A nanobody against an RNI-like protein from Rotaria

A helical tyrosine, able to offer both an aromatic face and a hydrogen bond, marks the binding site on this RNI-like protein from Rotaria sp. Silwood2. The site is largely helical and mixes hydrophobic and charged side chains. All structures and binding effects described here come from computation, and none has been measured.

Target sequence, possibly one domain of the protein: MDDQFNSTIHLIRGADDVSQLQACNNNEIDDEGVRLIAEALANNESIHTLKLNTNSITDMGAAYLAEILNENKTITVLELNSNKIQDKGIENLADIIIKNKTLKTLSLNNNPSVLGVALEKFVTVRHNKELKCLQIWGKHIGLIGAKYISLGLQENTTLTELDLTYCNIGEEGMKNIADALNYNKVNVRKLIE

Starting nanobody (VHH): EVKLVESGGGLVQPGGSLRLSCAASGSNFIIVLMGWYRQTPGKQRDLVADIFRDGLTIYGDSVKGRFTISRDNTKNTVYLQMNSLKPEDTAVYYCYGVVSLANEYWGQGTQVTVSS

Predicted complex (target, then binder):
């Protein structure tokens, strides 16, 4: 971890009026770095955007973020694209959808492929009234993953962007998603296979 | 391939209690999520409570603190303990379940009536 990372920790802990943090993209931040960021965020009420794309965050780092976001009331954007988050990390981040009432954007694009069953808790998107944008494109979530997502879309009225690019969901998976969108009349603006 | 059977509905006075149960039967399935929705005629159905296999629960706002959902994974059965019942709780209560293949199944519903 370098001087840029230490400066980022200082900003999070300070009284500075910073509404977003785009630190640490391409900075090789690992799970220990995320733990330090999470500790610094524990008392922060000014950061609204946390972008940690293109790092080395695994399931353990995802768990640290999920834990702090379950209590945080100010972050509205979390980006974790191009990391090393797998099944267990996805399951932990799904707890945010259940418990957090302020997050608007969750982006997990281009992480290692997960089994569709790791998306079981995304059914709870049906009860979430705050999330606007969900991006989880990657390979091998498959038909089962698409079906869990479609169950979550049923009765959801707030999600406006869903990105499933390169998810290998097939024609049947696309039909499940399309049927769910028609059933609840949710206005999803981006659906890419 | 999965069948859900509710029981325990009926008539109760305001302030009273009821316990609903829903048993899932079938072969070669794992139930990821079980739960209850309720519907009053002419209205959209409302979430009552959900429970995941790992015990994580979600409650509808109007029942939080009064209703408790639990499940017995060995019997594939979900229970809803309904306390401090109000006339507004009068509805048909539907059990539902989601299996590991992400298929959704629904029971036929059981009537709960709260009136003095």
């Amino acid at each position: 971890m370098d001087d840029q990372f230490n400066s980022t920790i200082h900003l999070i802990r300070g009284a500075d009026d910073v509404s977003q943090l785009q630190a640490c993209n391409n900075n090789e931040i690992d799970d220990e770095g995320v733990r330090l960021i999470a500790e610094a965020l524990a008392n922060n009420e000014s950061i609204h955007t946390l972008k940690l794309n293109t790092n080395s965050i695994t399931d353990m780092g995802a768990a640290y973020l999920a834990e702090i976001l379950n209590e945080n009331k100010t972050i509205t954007v979390l980006e974790l694209n191009s990391n090393k988050i797998q099944d267990k990390g996805i399951e932990n981040l799904a707890d945010i959808i259940i418990k957090n009432k302020t997050l608007k954007t969750l982006s997990l694009n281009n992480n290692p492929s997960v089994l569709g069953v790791a998306l079981e808790k995304f059914v709870t998107v049906r009860h979430n009234k705050e999330l606007k944008c969900l991006q989880i494109w990657g390979k091998h979530i498959g038909l089962i993953g698409a079906k869990y997502i479609s169950l979550g879309l049923q009765e959801n009225t707030t999600l406006t962007e869903l990105d499933l690019t390169y998810c290998n969901i097939g024609e049947e998976g696309m039909k499940n998603i399309a049927d769910a969108l028609n059933y609840n009349k949710v206005n999803v603006r981006k659906l890419i296979e | 391939e999965v069948k859900l059977v509710e029981s325990g509905g009926g008539l109760v006075q305001p302030g009273g209690s009821l316990r609903l149960s829903c048993a899932a039967s079938g072969s070669n399935f794992i139930i990821v999520l079980m739960g209850w929705y309720r519907q009053t005629p002419g209205k959209q159905r409302d979430l009552v409570a959900d429970i995941f296999r790992d015990g994580l629960t979600i409650y509808g706002d109007s029942v939080k603190g009064r209703f408790t959902i639990s499940r017995d994974n060995t019997k594939n059965t979900v229970y809803l303990q309904m306390n401090s019942l109000k006339p507004e709780d009068t509805a048909v209560y539907y059990c539902y379940g989601v299996v590991s293949l992400a298929n959704e199944y629904w029971g036929q519903g059981t009537q709960v009536t709260v009136s003095s």

Numbering is sequential along each chain and follows no antibody scheme. Initially, the nanobody's CDR3 loop lies against target Y148 and nearby I144, K147 and L151. CDR2 covers target I98, K121, T124 and H127, while CDR1 reaches target E120. Each candidate mutates the incumbent, the best design so far, and is compared with it. Mutations are always in the nanobody, and target residues are identified as such.

(1) L101Y/E104W places aromatic side chains in CDR3, where L101 rests on target I144 and E104 pairs with target R126 while touching L151. Predicted binding is much weaker. No reliable complex emerges. Added bulk or the loss of the salt bridge could be responsible, but the mutations cannot be separated.

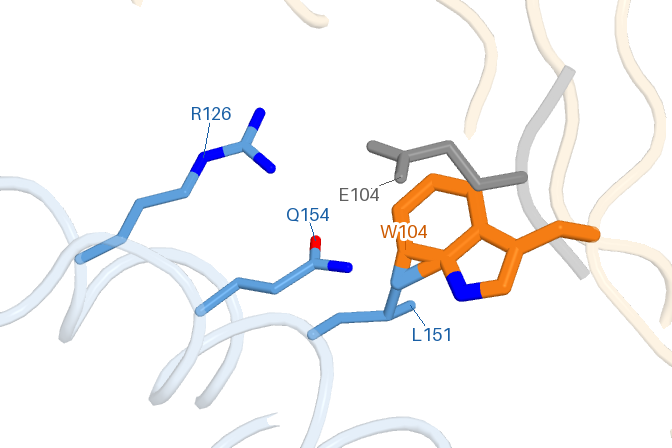
E104W beside target R126, L151 and Q154, with the old side chain in gray, the new one in orange and target residues in blue. Only one of the repeated predictions is pictured each time, with dashes for its possible hydrogen bonds; the discussion ignores those that don't recur across predictions.

(2) L33Q makes a CDR1 leucine polar at a position that only grazes target V123. The candidate has weaker predicted binding. Q33 remains marginal and V32 gains contact with target Y148, but the backbone hydrogen bonds from V99 and S100 to that tyrosine disappear, as does L56 packing against target K121. The leucine may help position the binding loops.

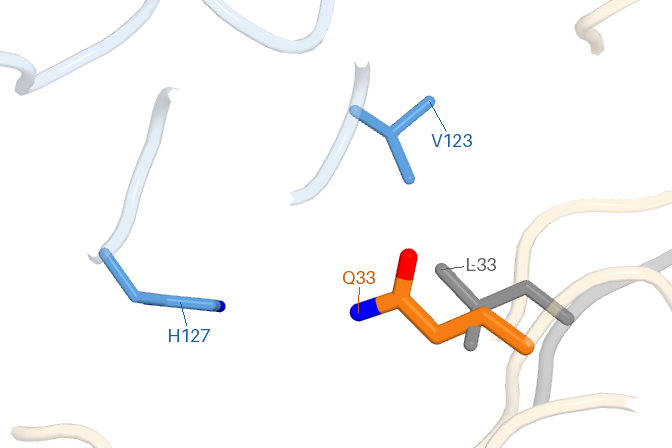
L33Q with target V123 and H127.

(3) L33F/V99I enlarges the same leucine along with CDR3 V99, whose backbone hydrogen-bonds to target Y148. Predicted binding becomes far weaker, and the nanobody has no dependable placement. Both mutations preserve hydrophobic character, so shape is a plausible cause, although either could be at fault.

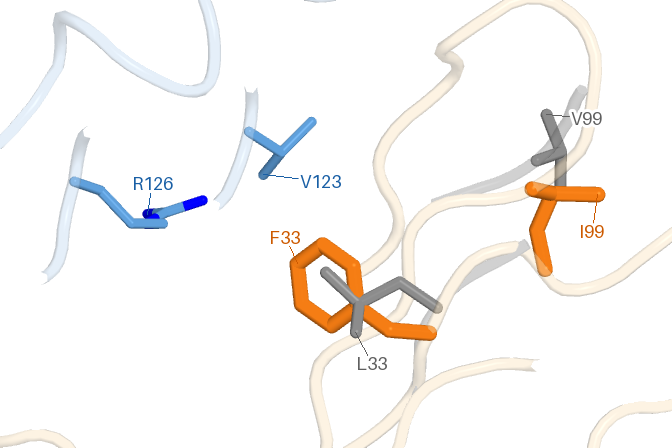
L33F/V99I with target V123 and R126.

(4) L101Q substitutes a polar amide for the CDR3 leucine lying on target I144. Predicted binding is stronger, and this candidate becomes the incumbent. Q101 gives up that packing and forms a backbone hydrogen bond with target K147, while F52 gains contact with target V123. Because the new bond involves the backbone, glutamine may act by letting the loop settle differently.

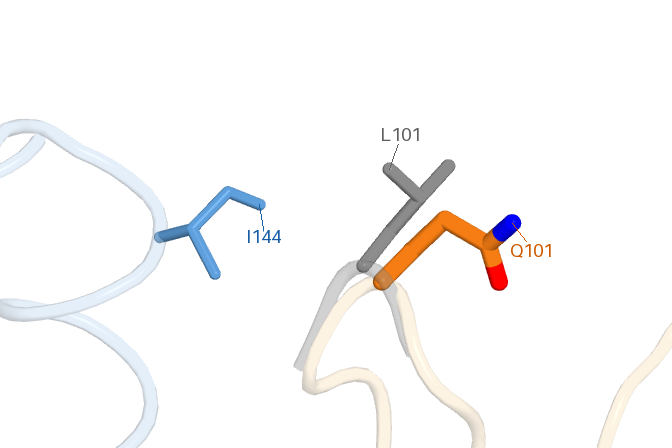
L101Q with target I144.

(5) V32I/R53S alters two neighbors of target E120: CDR1 V32 packs against it, and in the incumbent CDR2 R53 forms a salt bridge with it. The result is weaker predicted binding. I32 keeps the packing and framework Y37 gains a hydrogen bond to target R126, but S53 has no lasting contact. Removing a positive partner for the glutamate is the likelier cost, though it is not tested alone.

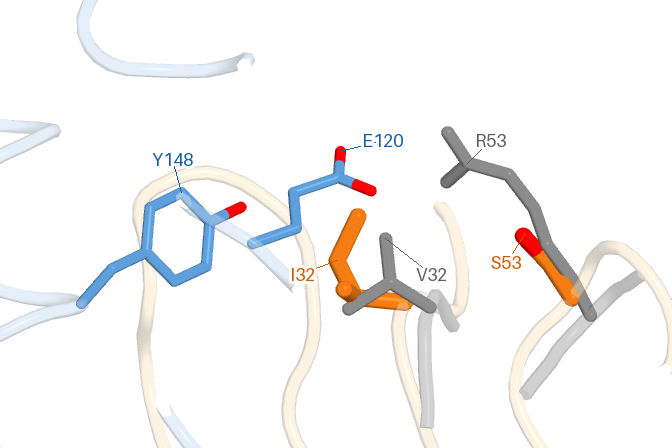
V32I/R53S with target E120 and Y148.

(6) D54M replaces the CDR2 aspartate that forms a salt bridge with target K121. This single mutation makes predicted binding much weaker and leaves the binding mode uncertain. Methionine is longer and uncharged, which suggests that the lysine needs a compact acidic partner here.

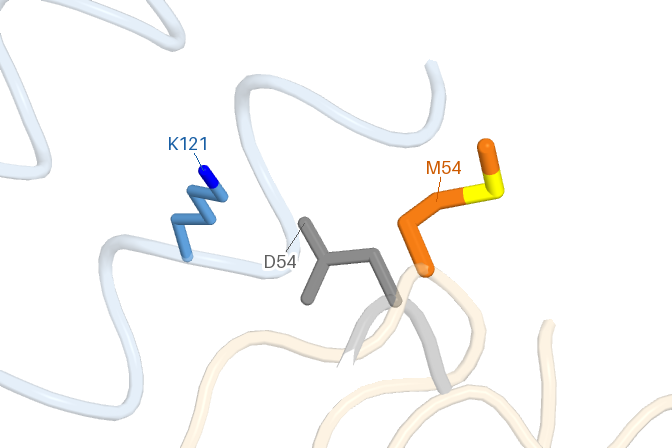
D54M with target K121.

(7) L56Y/Y96F adds a phenol ring in CDR2, where L56 lies on target I98 and K121, and removes the hydroxyl from CDR3 Y96, which hydrogen-bonds to target R126. Predicted binding is far weaker. Y56 retains target I98 but contacts K99 in place of K121. F96 hardly reaches target R126, and F52 leaves target V123. Both the bulky ring and the missing hydrogen bond may contribute.

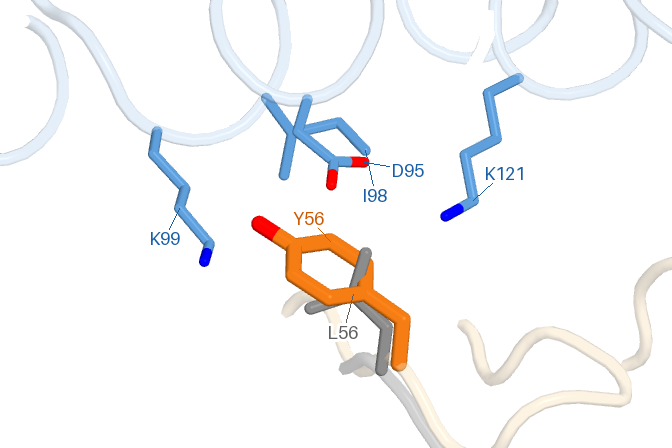
L56Y with target D95, I98, K99 and K121.

(8) D54S/S100E removes the acid paired with target K121 and adds one in CDR3, where S100 makes a backbone hydrogen bond to target Y148. Weaker predicted binding follows. E100 preserves that bond, but S54 makes no persistent contact, L56 loses target K121 and F52 loses target V123. Together with D54M, this points to a need for the aspartate's charge, although S100E may share the cost.

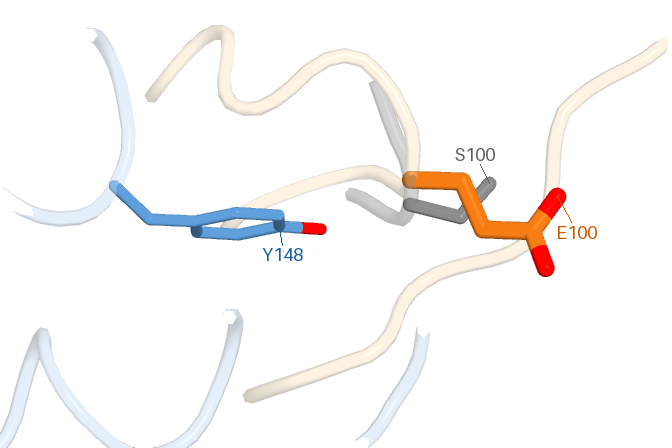
S100E with target Y148.

(9) V98T exchanges a methyl group for a hydroxyl on the CDR3 valine that packs against target L151. Predicted binding is much weaker, with no credible docked arrangement. Since the two side chains are similar in shape, the likely problem is polarity within a hydrophobic contact.

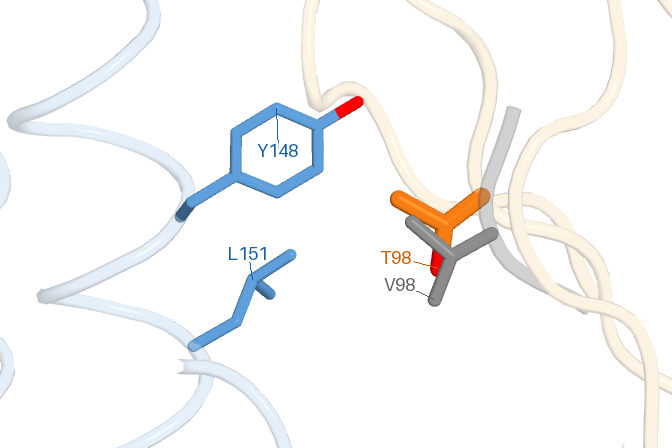
V98T with target Y148 and L151.

(10) L56D/V99A puts an acid in place of the leucine on target I98 and K121, and shortens V99, which in the incumbent only brushes target Y148. This pair gives weaker predicted binding. D56 forms a salt bridge with target K121 but also sits near the like charge of target D95, and repulsion may cancel the gain. A99 stays peripheral, Y37 loses a hydrogen bond to target H127, and F52 loses target V123.

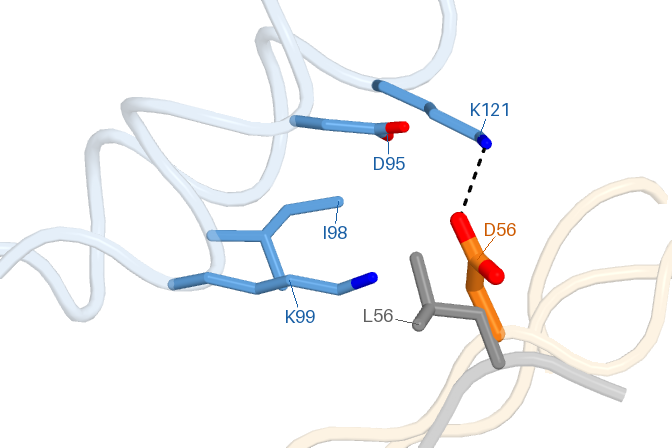
L56D with target D95, I98, K99 and K121.

(11) I30P introduces proline at a CDR1 position with no steady target contact. Predicted binding is essentially unchanged, so the incumbent stands. P30 also stays clear of the target, and the loop appears to tolerate its restricted backbone.

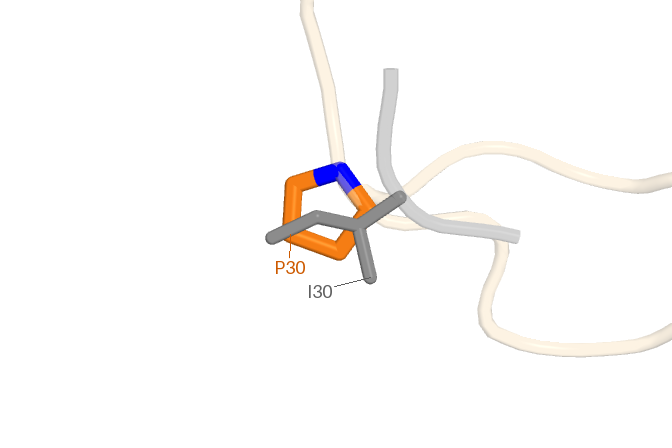
I30P, with no target residue close enough to be drawn.

(12) V32L/A102V enlarges CDR1 V32, which touches target E120, and CDR3 A102, which sits against target K147 and Y148. Predicted binding turns much weaker. No trustworthy complex is obtained. Crowding at either position is possible, and this candidate alone cannot distinguish them.

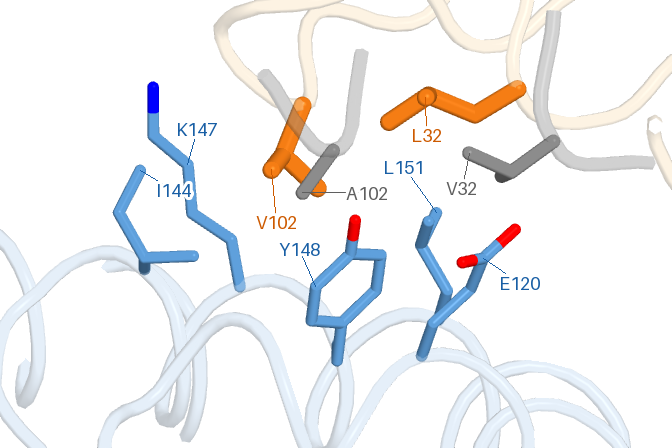
V32L/A102V with target E120, I144, K147, Y148 and L151.

(13) A102V alone enlarges the alanine against target K147 and Y148. Predicted binding is far weaker. V102 extends its packing to target I144 and L151, but the hydrogen bonds from the S100 backbone to target Y148 and from N103 to target K147 are lost, along with F52 packing on target V123. The branched side chain probably displaces CDR3, so wider contact brings a poorer fit. This mutation could account for the previous result without any effect of V32L.

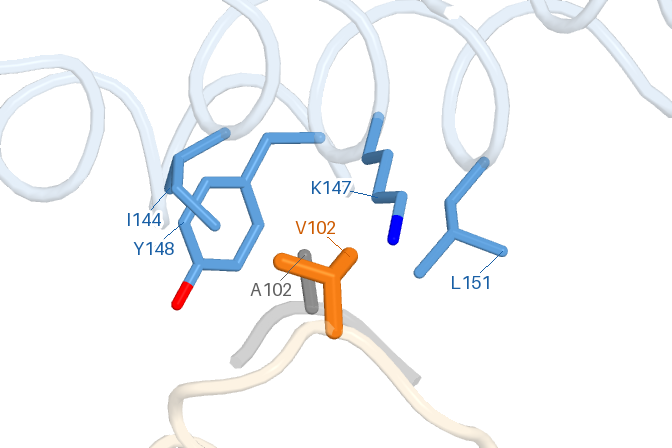
A102V with target I144, K147, Y148 and L151.

(14) T57I/V99D changes a CDR2 threonine with no lasting target contact and the CDR3 valine that grazes target Y148. The candidate shows stronger predicted binding, and both mutations enter the incumbent. D99 makes a backbone hydrogen bond to target Y148, while I57 stays off the target and F52 loses target V123. A better seated CDR3 is a plausible explanation, but an indirect contribution from T57I cannot be excluded.

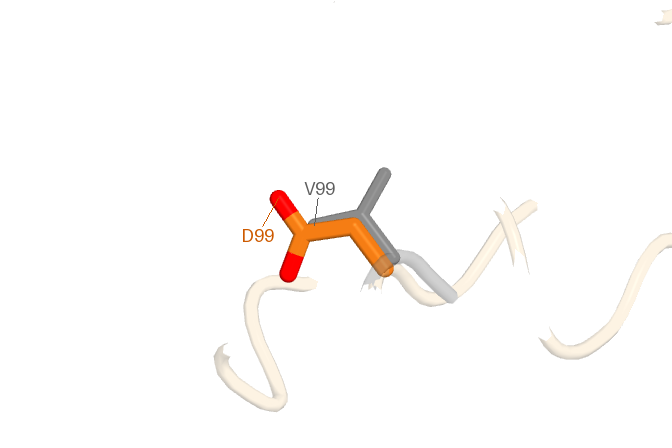
V99D, with no target residue close enough to be drawn.

(15) D50W/Y96D replaces CDR2 D50, hydrogen-bonded to target H127, and CDR3 Y96, which both hydrogen-bonds to and packs against target R126. Predicted binding stays about the same, and neither mutation is retained. W50 spreads across target V123, T124, R126 and H127, whereas D96 scarcely meets the arginine. E104 regains its salt bridge with target R126 and F52 regains target V123, but framework R45 approaches the like-charged target R126. The gains and losses may offset each other.

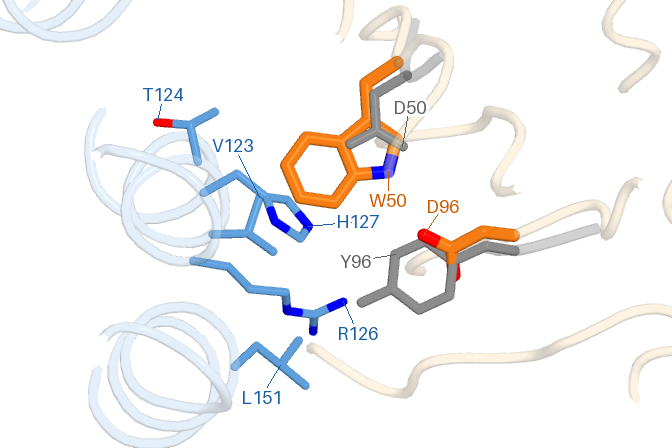
D50W/Y96D with target V123, T124, R126, H127 and L151.

(16) I58T/V98I makes CDR2 I58, which lies on target I98 and T124, smaller and polar, and lengthens the valine on target L151. Here predicted binding is weaker. The new isoleucine keeps target L151, but T58 shifts to target H127. Y37 loses its contacts with that histidine, and Y96 loses its hydrogen bond to target R126. Renewed contacts from F52 to target V123 and from E104 to target R126 apparently do not compensate. Reduced hydrophobic cover of target I98 may matter, though neither mutation is isolated.

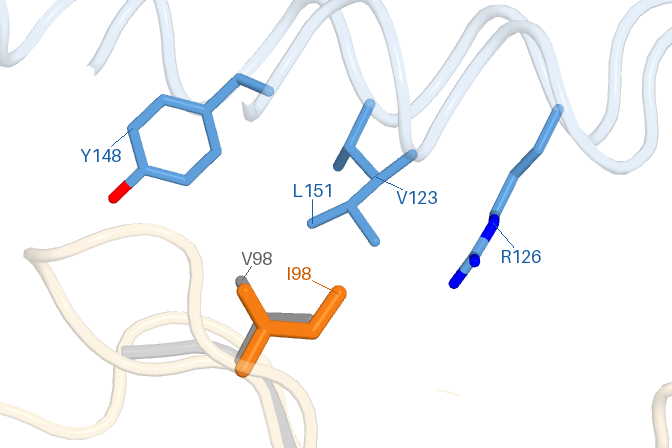
V98I with target V123, R126, Y148 and L151.

(17) V32R/L56S places a positive charge at the valine touching target E120 and a small hydroxyl side chain at the leucine on target I98 and K121. Predicted binding is stronger, making this pair part of the incumbent. R32 forms a salt bridge with target E120 and packs against it and V117. S56 hydrogen-bonds to target K121, and F52 gains contact with target E120. Arginine complements the glutamate, and serine can engage the lysine without bringing a negative charge near target D95. Either or both may supply the gain.

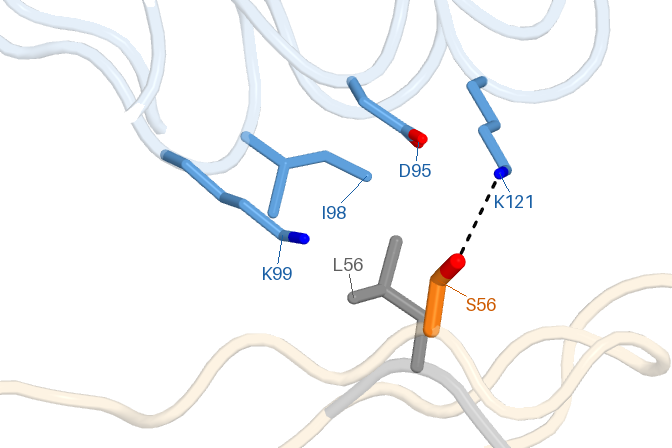
L56S with target D95, I98, K99 and K121.

(18) F52K/S100F replaces the CDR2 phenylalanine spanning target I98, E120, K121 and T124, and enlarges a CDR3 serine that lightly touches target V117, I144 and Y148. Much weaker predicted binding results, without a well-defined complex. Lysine would remove a broad aromatic contact and put positive charge near target K121, while F100 could crowd CDR3. Their separate effects are unknown.

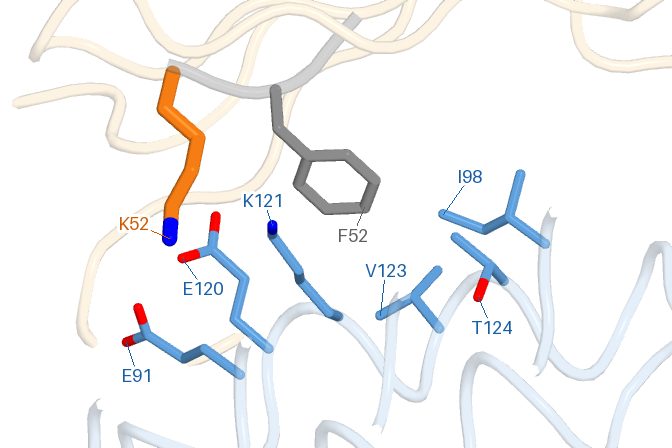
F52K with target E91, I98, E120, K121, V123 and T124.

The best design overall is candidate 17, carrying V32R/L56S/T57I/V99D/L101Q. Its predicted binding is much stronger than that of the starting nanobody, and its interface is modelled with confidence.

Final sequence: EVKLVESGGGLVQPGGSLRLSCAASGSNFIIRLMGWYRQTPGKQRDLVADIFRDGSIIYGDSVKGRFTISRDNTKNTVYLQMNSLKPEDTAVYYCYGVDSQANEYWGQGTQVTVSS

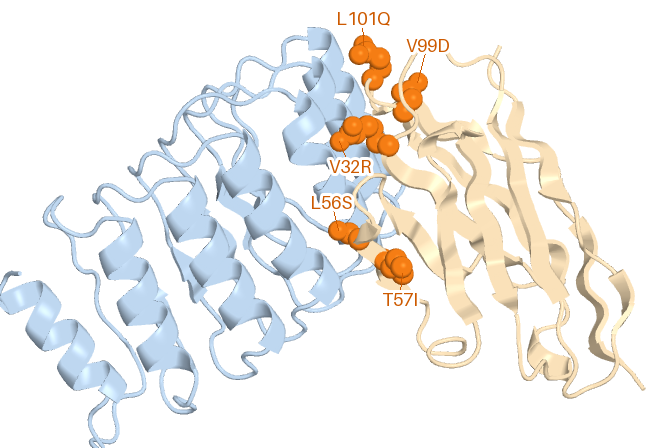
The whole final complex, with the target in pale blue, the nanobody in pale orange and side chains that differ from the start as orange spheres.

Around target Y148, K147 and L151, the predictions favor a closely fitted CDR3. Nanobody position 98 needs a hydrophobic side chain such as valine, and position 102 a small one such as alanine. Polar D99 and Q101 accompany backbone hydrogen bonds to target Y148 and K147, respectively, while N103 also bonds to that lysine and E104 rests on target L151.

Around target E120 and K121, the predictions favor complementary charges, with R32 facing the glutamate and D54 the lysine, supported by a small, neutral S56. Aromatic F52 and aliphatic I58 cover target I98. Y37, L47 and D50 surround target H127, and Y96 hydrogen-bonds to target R126, although the combined replacement of D50 and Y96 is tolerated.

The clearest changes to avoid, each computed alone, are a polar threonine at 98, a bulkier valine at 102, an uncharged methionine at 54 and a polar glutamine at 33. Paired mutations also argue, less firmly, against an acid or a large ring at 56 and against giving up F52, R53 or I58. Overall, the predictions favor matched charges and preserved CDR3 hydrogen bonds over added bulk.